Side-chain replacements in a minibinder against a bacterial S-adenosylmethionine tRNA ribosyltransferase

Target, S-adenosylmethionine tRNA ribosyltransferase (possibly a single domain of it): MMSESGTEPGAAIPRSPETAETTETPDLRDRAAASIRDLLRQRNGKTICPSETARAIGGDDWRDLMPLVRDVAAGLVDQGQVIVQQKCKTVDIAAARGPIRLAPGPTLNGTTSND

Starting binder: QSSYSIEQKAEIAANLIIELIYGGKNVKQIAKVYDKMNDDVAEEVEKKLRKRKLKGLVKLLDKLAKEYMEEDSDESEDVADTLDYLLMYLPPDD

Structure prediction before any mutation:
């Protein structure tokens, strides 16, 4: 017995792999950067620890994400969006030892005041 | 003589940190202990804690850090930061 499928598919448009590639790649680096900025804005100018971002995006695996988060934070420092502090003093993230804090940088406020 | 070597200072501090963690009542003192150590002592403390591989330590520190993160005070933030920093140096549980 043969089945027949002569009906037109209508407006069905399959998604192509090329389109899926560009629309499905929010990477962890973009998520980390967004998390750092969002947390700093929620804190009204107070500081955060990089582990807060790592926990927010990675949950229980946050320790594995710490190198990525620190690298993303360094990029935000270069852009002026974040300042790294230790014991209430601005420090170089590459030279710092011990717990660090991330504070709002000069260009973070410019981003938040554009409404 | 009350002078101690870096190794001796680190052993004393590591033992104190472990006691503060498991004692529960004085966990906030860990940030103060860490602030008083110079970098050479602190580095050795981190090595000693890593080598001890205490069962359940990572899970306990993670729980305490989350609890202090939920409090809205500078002291609580200092404690949470110190606990998360220590967690970076410890091997995973089990």
């Amino acid at each position: 017995m043969m089945s027949e499928s002569g009906t037109e598919p209508g407006a069905a448009i399959p998604r192509s792999p090329e389109t899926a590639e560009t629309t499905e790649t929010p990477d962890l680096r973009d998520r980390a950067a967004a998390s750092i900025r969002d947390l700093l804005r929620q804190r009204n100018g107070k500081t955060i620890c990089p582990s807060e971002t790592a926990r927010a995006i990675g949950g229980d695996d946050w320790r594995d994400l710490m190198p990525l988060v620190r690298d993303v934070a360094a990029g935000l420092v270069d852009q002026g969006q974040v300042i790294v502090q230790q014991k209430c003093k601005t420090v170089d993230i590459a030279a710092a030892r011990g717990p660090i804090r991330l504070a709002p940088g000069p260009t973070l406020n410019g981003t938040t005041s554009n409404d | 003589q009350s002078s101690y070597s870096i190794e001796q200072k680190a052993e004393i501090a590591a033992n104190l940190i472990i006691e503060l963690i498991y004692g529960g009542k004085n966990v906030k003192q860990i940030a103060k202990v860490y602030d008083k150590m110079n970098d050479d002592v602190a580095e050795e403390v981190e090595k000693k804690l890593r080598k001890r591989k205490l069962k359940g330590l990572v899970k306990l520190l993670d729980k305490l850090a989350k609890e202090y993160m939920e409090e809205d005070s500078d002291e609580s933030e200092d404690v949470a930061d110190t606990l998360d920093y220590l967690l970076m140096y410890l091997p995973p549980d089990d």

Every structure and outcome here was predicted by computer, and none was measured in an assay.

Trial 1. Binder methionine 69 to glutamate and glutamate 77 to lysine were computed together against the starting design, the first baseline, and came out negative for binding. Met69, in helix 4, had rested against the target's Arg55, while Glu77, in helix 5, had formed a salt bridge with the target's Arg101. The variant could not be placed reliably on the target, so there were no new contacts to read. Putting lysine where an acid had paired with arginine was a plausible source of repulsion, but the loss could not be assigned to either replacement alone. Both were dropped.

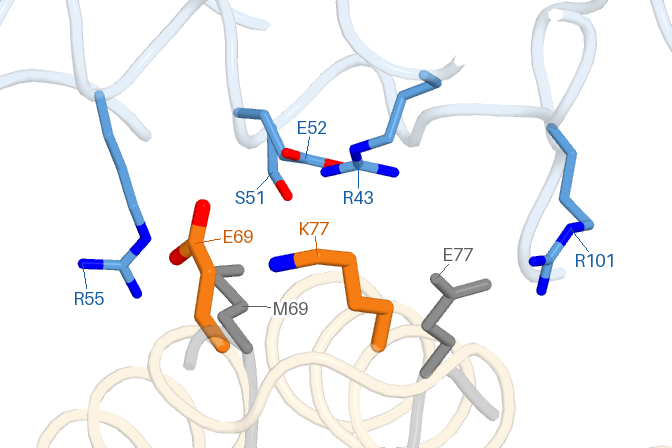
Methionine 69 to glutamate and glutamate 77 to lysine, with old side chains in gray, new ones in orange and target Arg43, Ser51, Glu52, Arg55 and Arg101 in blue. Each close-up shows one of several predicted models, with close polar atoms joined by dashes; the discussion ignores those that don't recur across predictions.

Trial 2. With binder lysine 66 changed to tyrosine, predicted engagement with the target faded. Lys66, in helix 4, had lain against the target's Arg55 despite their shared positive charge. Tyrosine would have removed that repulsion, yet the variant had no dependable bound arrangement. Perhaps a rigid ring fitted poorly where a flexible chain had been, though no contacts were available to confirm it. Lys66 stayed.

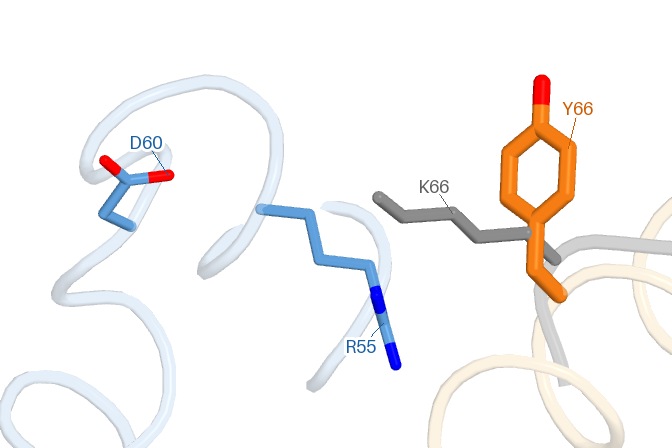
Lysine 66 to tyrosine, shown with target Arg55 and Asp60.

Trial 3. The aspartate 94 to glutamine variant was predicted to bind about as tightly as the baseline. This was the binder's last residue, at the end of a loop, and neither side chain made lasting contact with the target. Removing a charge outside the interface apparently mattered little, and the baseline was unchanged.

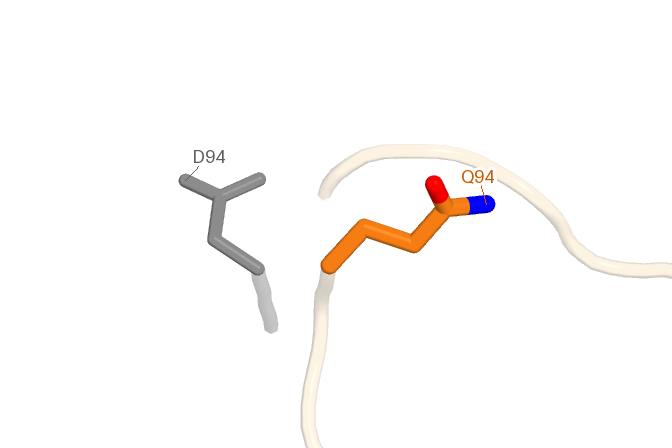
Aspartate 94 to glutamine, with no target residue near enough to draw.

Trial 4. Binder glutamate 43 to leucine had no clear effect on modelled binding. Glu43, in helix 3, had leaned on the target's Arg97 without forming a salt bridge, and leucine only grazed the same residue. Since both the charge and much of the contact could go at no evident cost, this looked like a peripheral position. The replacement was not kept.

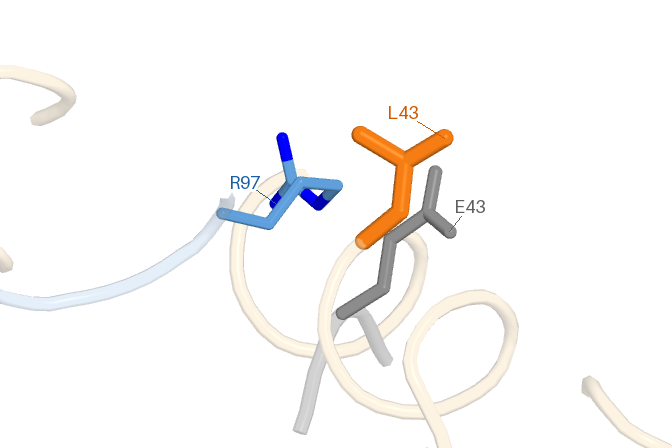
Glutamate 43 to leucine, shown with target Arg97.

Trial 5. Computed against the baseline, binder proline 92 to glutamate was flat for binding. Pro92, in the final loop, had only brushed the target's Arg63. Glutamate settled more closely against that arginine, but formed no salt bridge and also came near the target's Asp64, another negative charge. The added contact and the repulsion may have cancelled, or this loop position may simply have counted for little. Proline remained.

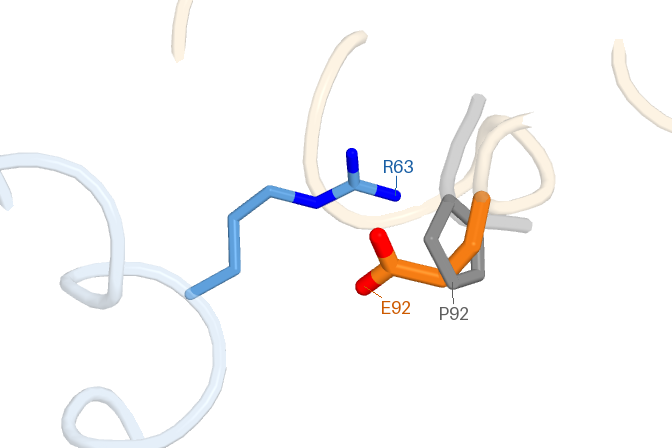
Proline 92 to glutamate, shown with target Arg63.

Trial 6. When binder methionine 69 was changed to arginine, predicted engagement intensified. In place of methionine's contact with the target's Arg55, arginine lay against the target's Glu52 and formed a salt bridge with it. The target site was rich in arginines, but Glu52 offered an acidic partner for a long, positively charged side chain. That pairing seemed to outweigh the cost of bringing Arg69 near the target's Arg101. This variant became the baseline.

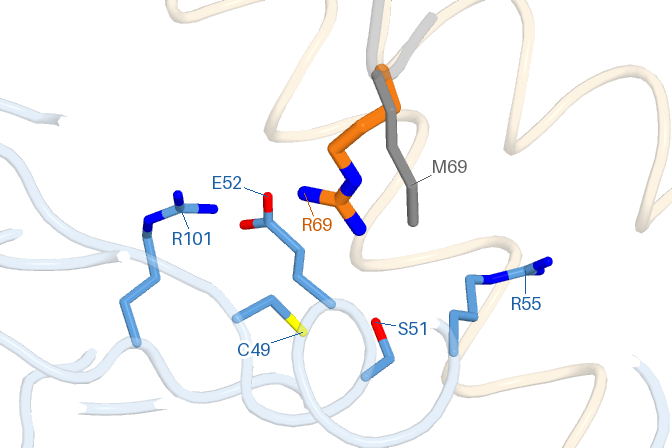
Methionine 69 to arginine, shown with target Cys49, Ser51, Glu52, Arg55 and Arg101.

Trial 7. The binder's arginine 69 to tyrosine variant was predicted to bind far less tightly than the new baseline. Tyrosine still lay against the target's Glu52 and made a hydrogen bond to its Ser51, but the salt bridge was gone. Elsewhere, binder Glu77 gained a salt bridge with target Arg43, while binder Asp81 came close to the like-charged Glu52. The new bonds evidently did not compensate, which suggested that Glu52 needed an opposite charge more than it needed a neighbour to rest against. Arg69 was retained.

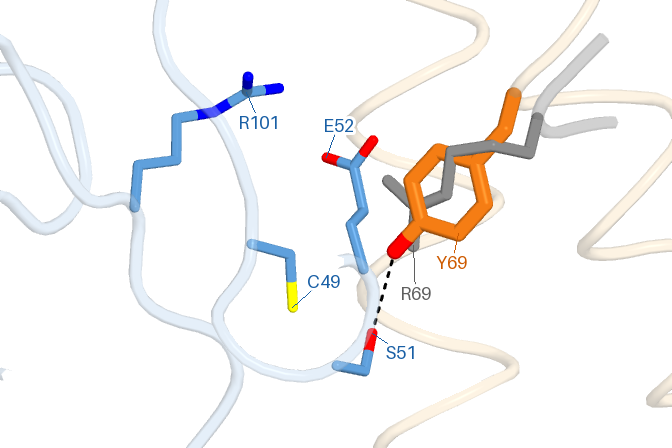
Arginine 69 to tyrosine, shown with target Cys49, Ser51, Glu52 and Arg101.

Trial 8. Binder aspartate 62 to alanine weakened predicted binding. Asp62, in helix 4, had formed a salt bridge with the target's Arg55, whereas alanine's methyl group scarcely reached it. The lost charge pair was the likeliest cause. The binder's Lys66 also sat beside Arg55, so an acid here may have helped make that cluster of positive charge tolerable. The aspartate stayed.

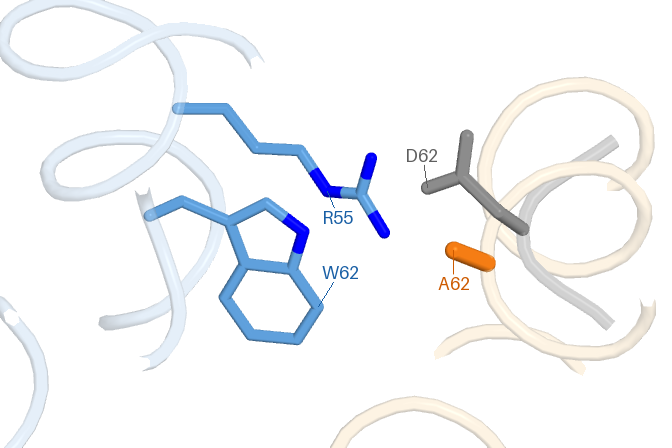
Aspartate 62 to alanine, shown with target Arg55 and Trp62.

Trial 9. Binder glutamate 46 to aspartate and aspartate 84 to glutamine, computed as a pair against the baseline, were strongly negative for binding. Glu46, in helix 3, had made a salt bridge with the target's Arg97. Asp84, in helix 5, had made one with the target's Arg55, while hydrogen bonding to its Ser51 and fitting against Ser51 and Trp62. No trustworthy complex emerged for the variant. One replacement shortened an acid and the other swapped an acid for a longer, neutral amide, so either could have broken a charge pair, and their shares could not be separated. Neither was carried forward.

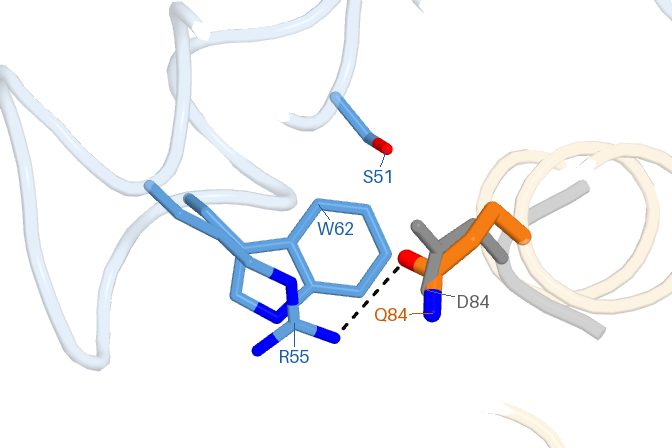
Aspartate 84 to glutamine, shown with target Ser51, Arg55 and Trp62.

Trial 10. With binder arginine 69 changed to glutamine, modelled engagement faded sharply. Glutamine lost both the salt bridge and the close fit with the target's Glu52, leaving only glancing contact with target Ser51 and Arg55. Being polar and fairly long was not enough. Methionine, tyrosine and glutamine had all fared worse than arginine here, and all were neutral, which supported the inference that positive charge mattered. Arg69 again remained.

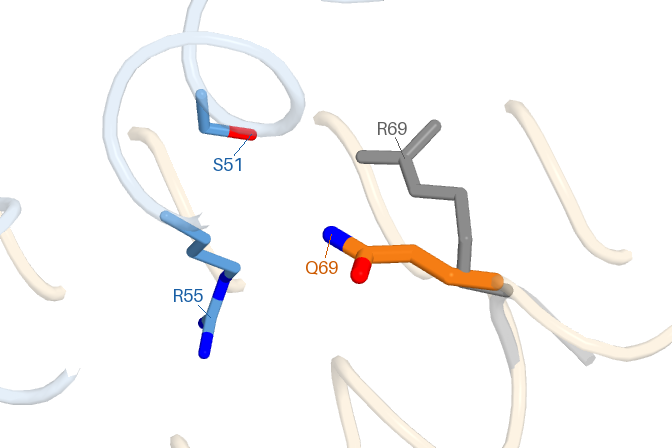
Arginine 69 to glutamine, with the old binder laid onto the new pose and target Ser51 and Arg55 drawn.

Trial 11. The binder's tyrosine 85 to serine variant was expected to bind less tightly than the baseline. Tyr85, in helix 5, had covered Gly98 and Pro99 in a target loop and hydrogen bonded to the Gly98 backbone. Serine kept only the Pro99 contact. It also has a hydroxyl, but presumably lacked the reach and broad surface that the ring provided. Other contacts shifted too: binder Asp35 lost a salt bridge with target Lys87, and binder Asp81 approached the like-charged target Glu52. Binder Glu77 gained a salt bridge with target Arg43 and binder Met88 met target Trp62, but these did not make up the difference. Tyrosine was kept.

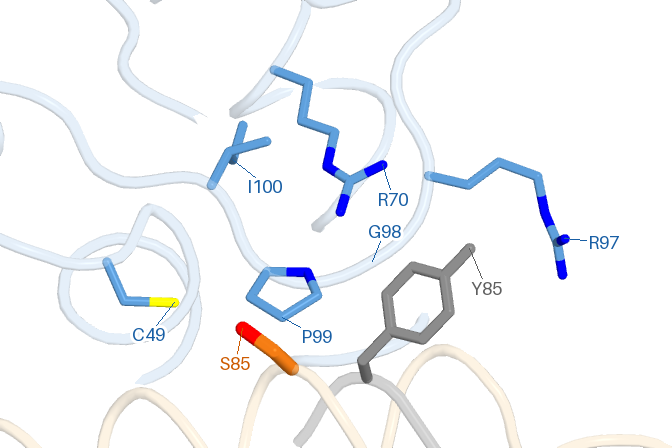
Tyrosine 85 to serine, shown with target Cys49, Arg70, Arg97, Gly98, Pro99 and Ile100.

Trial 12. Binder aspartate 84 to asparagine weakened computed binding. Asparagine is nearly the same size and shape, and it preserved the hydrogen bond to the target's Ser51 and the fit against Ser51 and Trp62. The salt bridge with the target's Arg55, however, became a hydrogen bond from a neutral side chain. With so little else altered, this was good evidence that the negative charge itself contributed. Asp84 stayed.

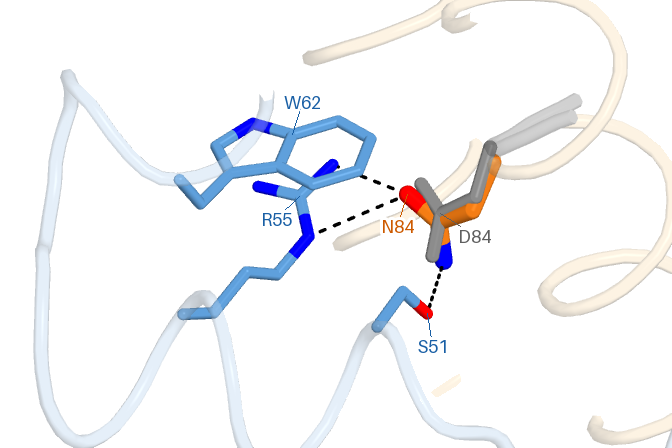
Aspartate 84 to asparagine, shown with target Ser51, Arg55 and Trp62.

Trial 13. Computed against the same baseline, binder aspartate 84 to alanine was negative for binding. Alanine gave up both the salt bridge to the target's Arg55 and the hydrogen bond to its Ser51, and made only faint contact with target Cys49, Ser51 and Trp62. Asparagine had kept much more of the local fit and still fallen short, so the missing charge was the simplest explanation common to both. The baseline did not change.

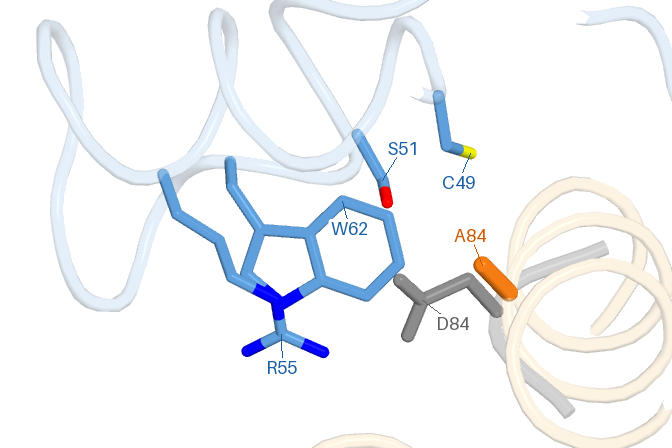
Aspartate 84 to alanine, shown with target Cys49, Ser51, Arg55 and Trp62.

Trial 14. With binder glutamate 43 changed to asparagine, predicted engagement remained steady. In this baseline Glu43 only skimmed the target's Arg97, and the shorter asparagine had no persistent contact at all. Acidic, hydrophobic and neutral polar side chains had now performed alike here, suggesting that being near an arginine did not by itself make an acid useful. The replacement was not adopted.

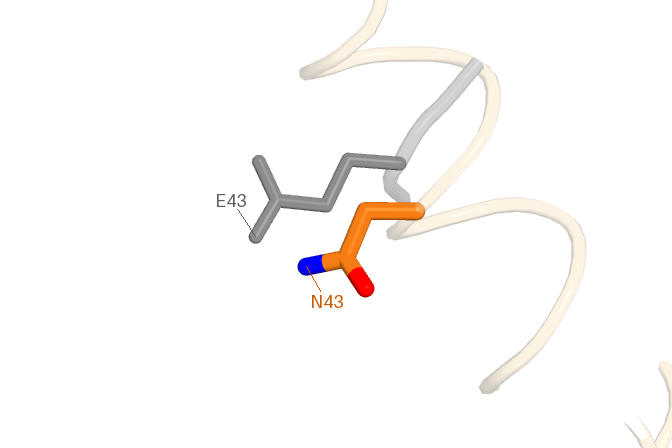
Glutamate 43 to asparagine, with the old binder laid onto the new pose and no target residue near enough to draw.

Trial 15. The variant combining binder isoleucine 17 to phenylalanine with threonine 82 to valine was predicted to bind more tightly than the baseline. Position 17, in helix 1, had no regular target contact before or after. Position 82, in helix 5, just grazed the target's Pro99 with either side chain. Those contacts did not explain the gain, although binder Arg69 did pick up a hydrogen bond to the target's Ser51. A larger aromatic residue and the exchange of a hydroxyl for a methyl might have adjusted how the binder's helices sat together, but that was conjecture, and neither replacement was tested alone. Both entered the baseline.

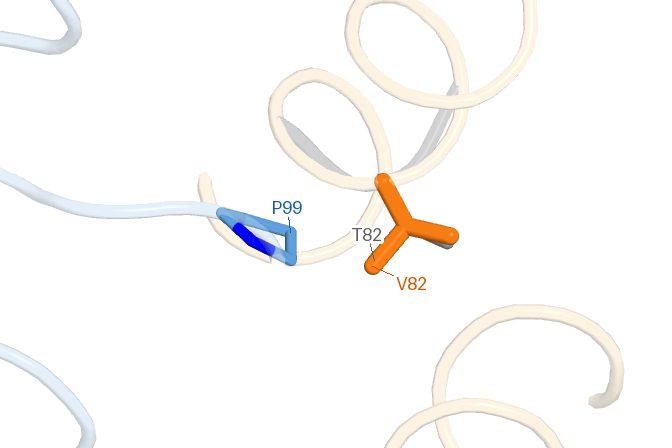
Threonine 82 to valine, shown with target Pro99.

Trial 16. Binder glutamate 67 to lysine improved predicted binding. Neither side chain at this helix 4 position held a contact with the target, and the only change noted elsewhere was that binder Glu43 no longer rested on target Arg97. The contacts therefore gave no explanation. Reversing the charge may have altered interactions within the binder, so the result was no reason to add positive charge to the binding face generally. Lys67 was kept.

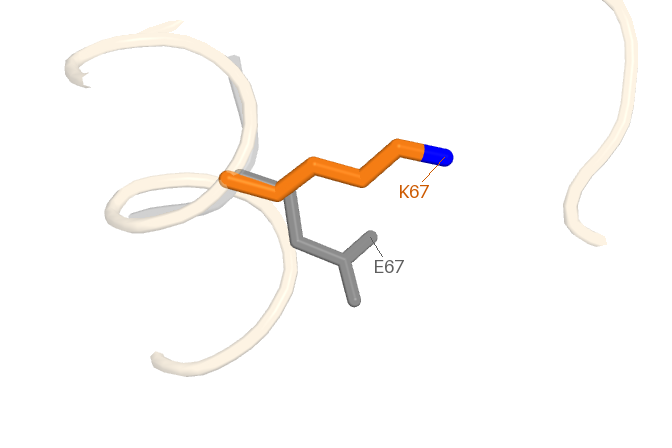
Glutamate 67 to lysine, with no target residue near enough to draw.

The best design overall carried isoleucine 17 to phenylalanine, glutamate 67 to lysine, methionine 69 to arginine and threonine 82 to valine. It was predicted to bind far better than the starting design, with a confidently modelled interface.

Final binder: QSSYSIEQKAEIAANLFIELIYGGKNVKQIAKVYDKMNDDVAEEVEKKLRKRKLKGLVKLLDKLAKKYREEDSDESEDVADVLDYLLMYLPPDD

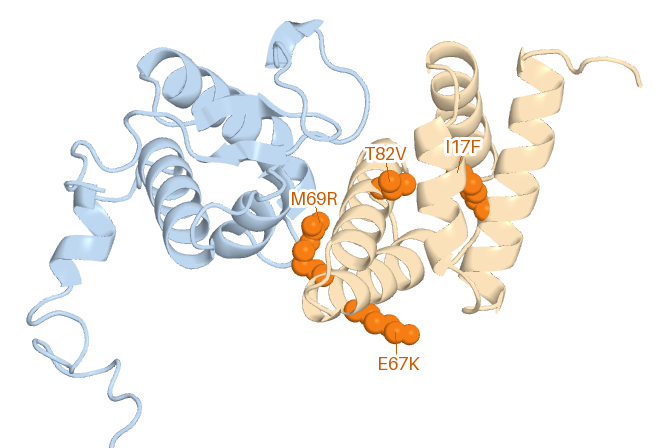
The whole final complex, with the target in pale blue, the binder in pale orange and side chains differing from the start as orange spheres.

Taken together, the predictions favored a binder that matched this target's charges locally, mainly from helices 4 and 5. The best-supported choices were acids at binder positions 62 and 84 for target Arg55, arginine at 69 for target Glu52, and tyrosine at 85 over target Gly98 and Pro99. Flexible Lys66 was preferred to tyrosine. The final model also paired binder Glu46 with target Arg97, and binder Glu77 and Asp81 with target Arg101, while binder Leu87 and Met88 supplied hydrophobic contact with target Trp62, and Met88 with target Met66. None of those five was replaced on its own, so their individual importance was less certain.

Binder positions 43, 92 and 94 tolerated the replacements tried without gaining from them. The Phe17 and Val82 pair and Lys67 were favored for reasons the interface did not reveal. What the predictions argued against was neutralizing binder positions 62, 69 or 84, even with a side chain that could still hydrogen bond, and shrinking the ring at 85 to a small polar group.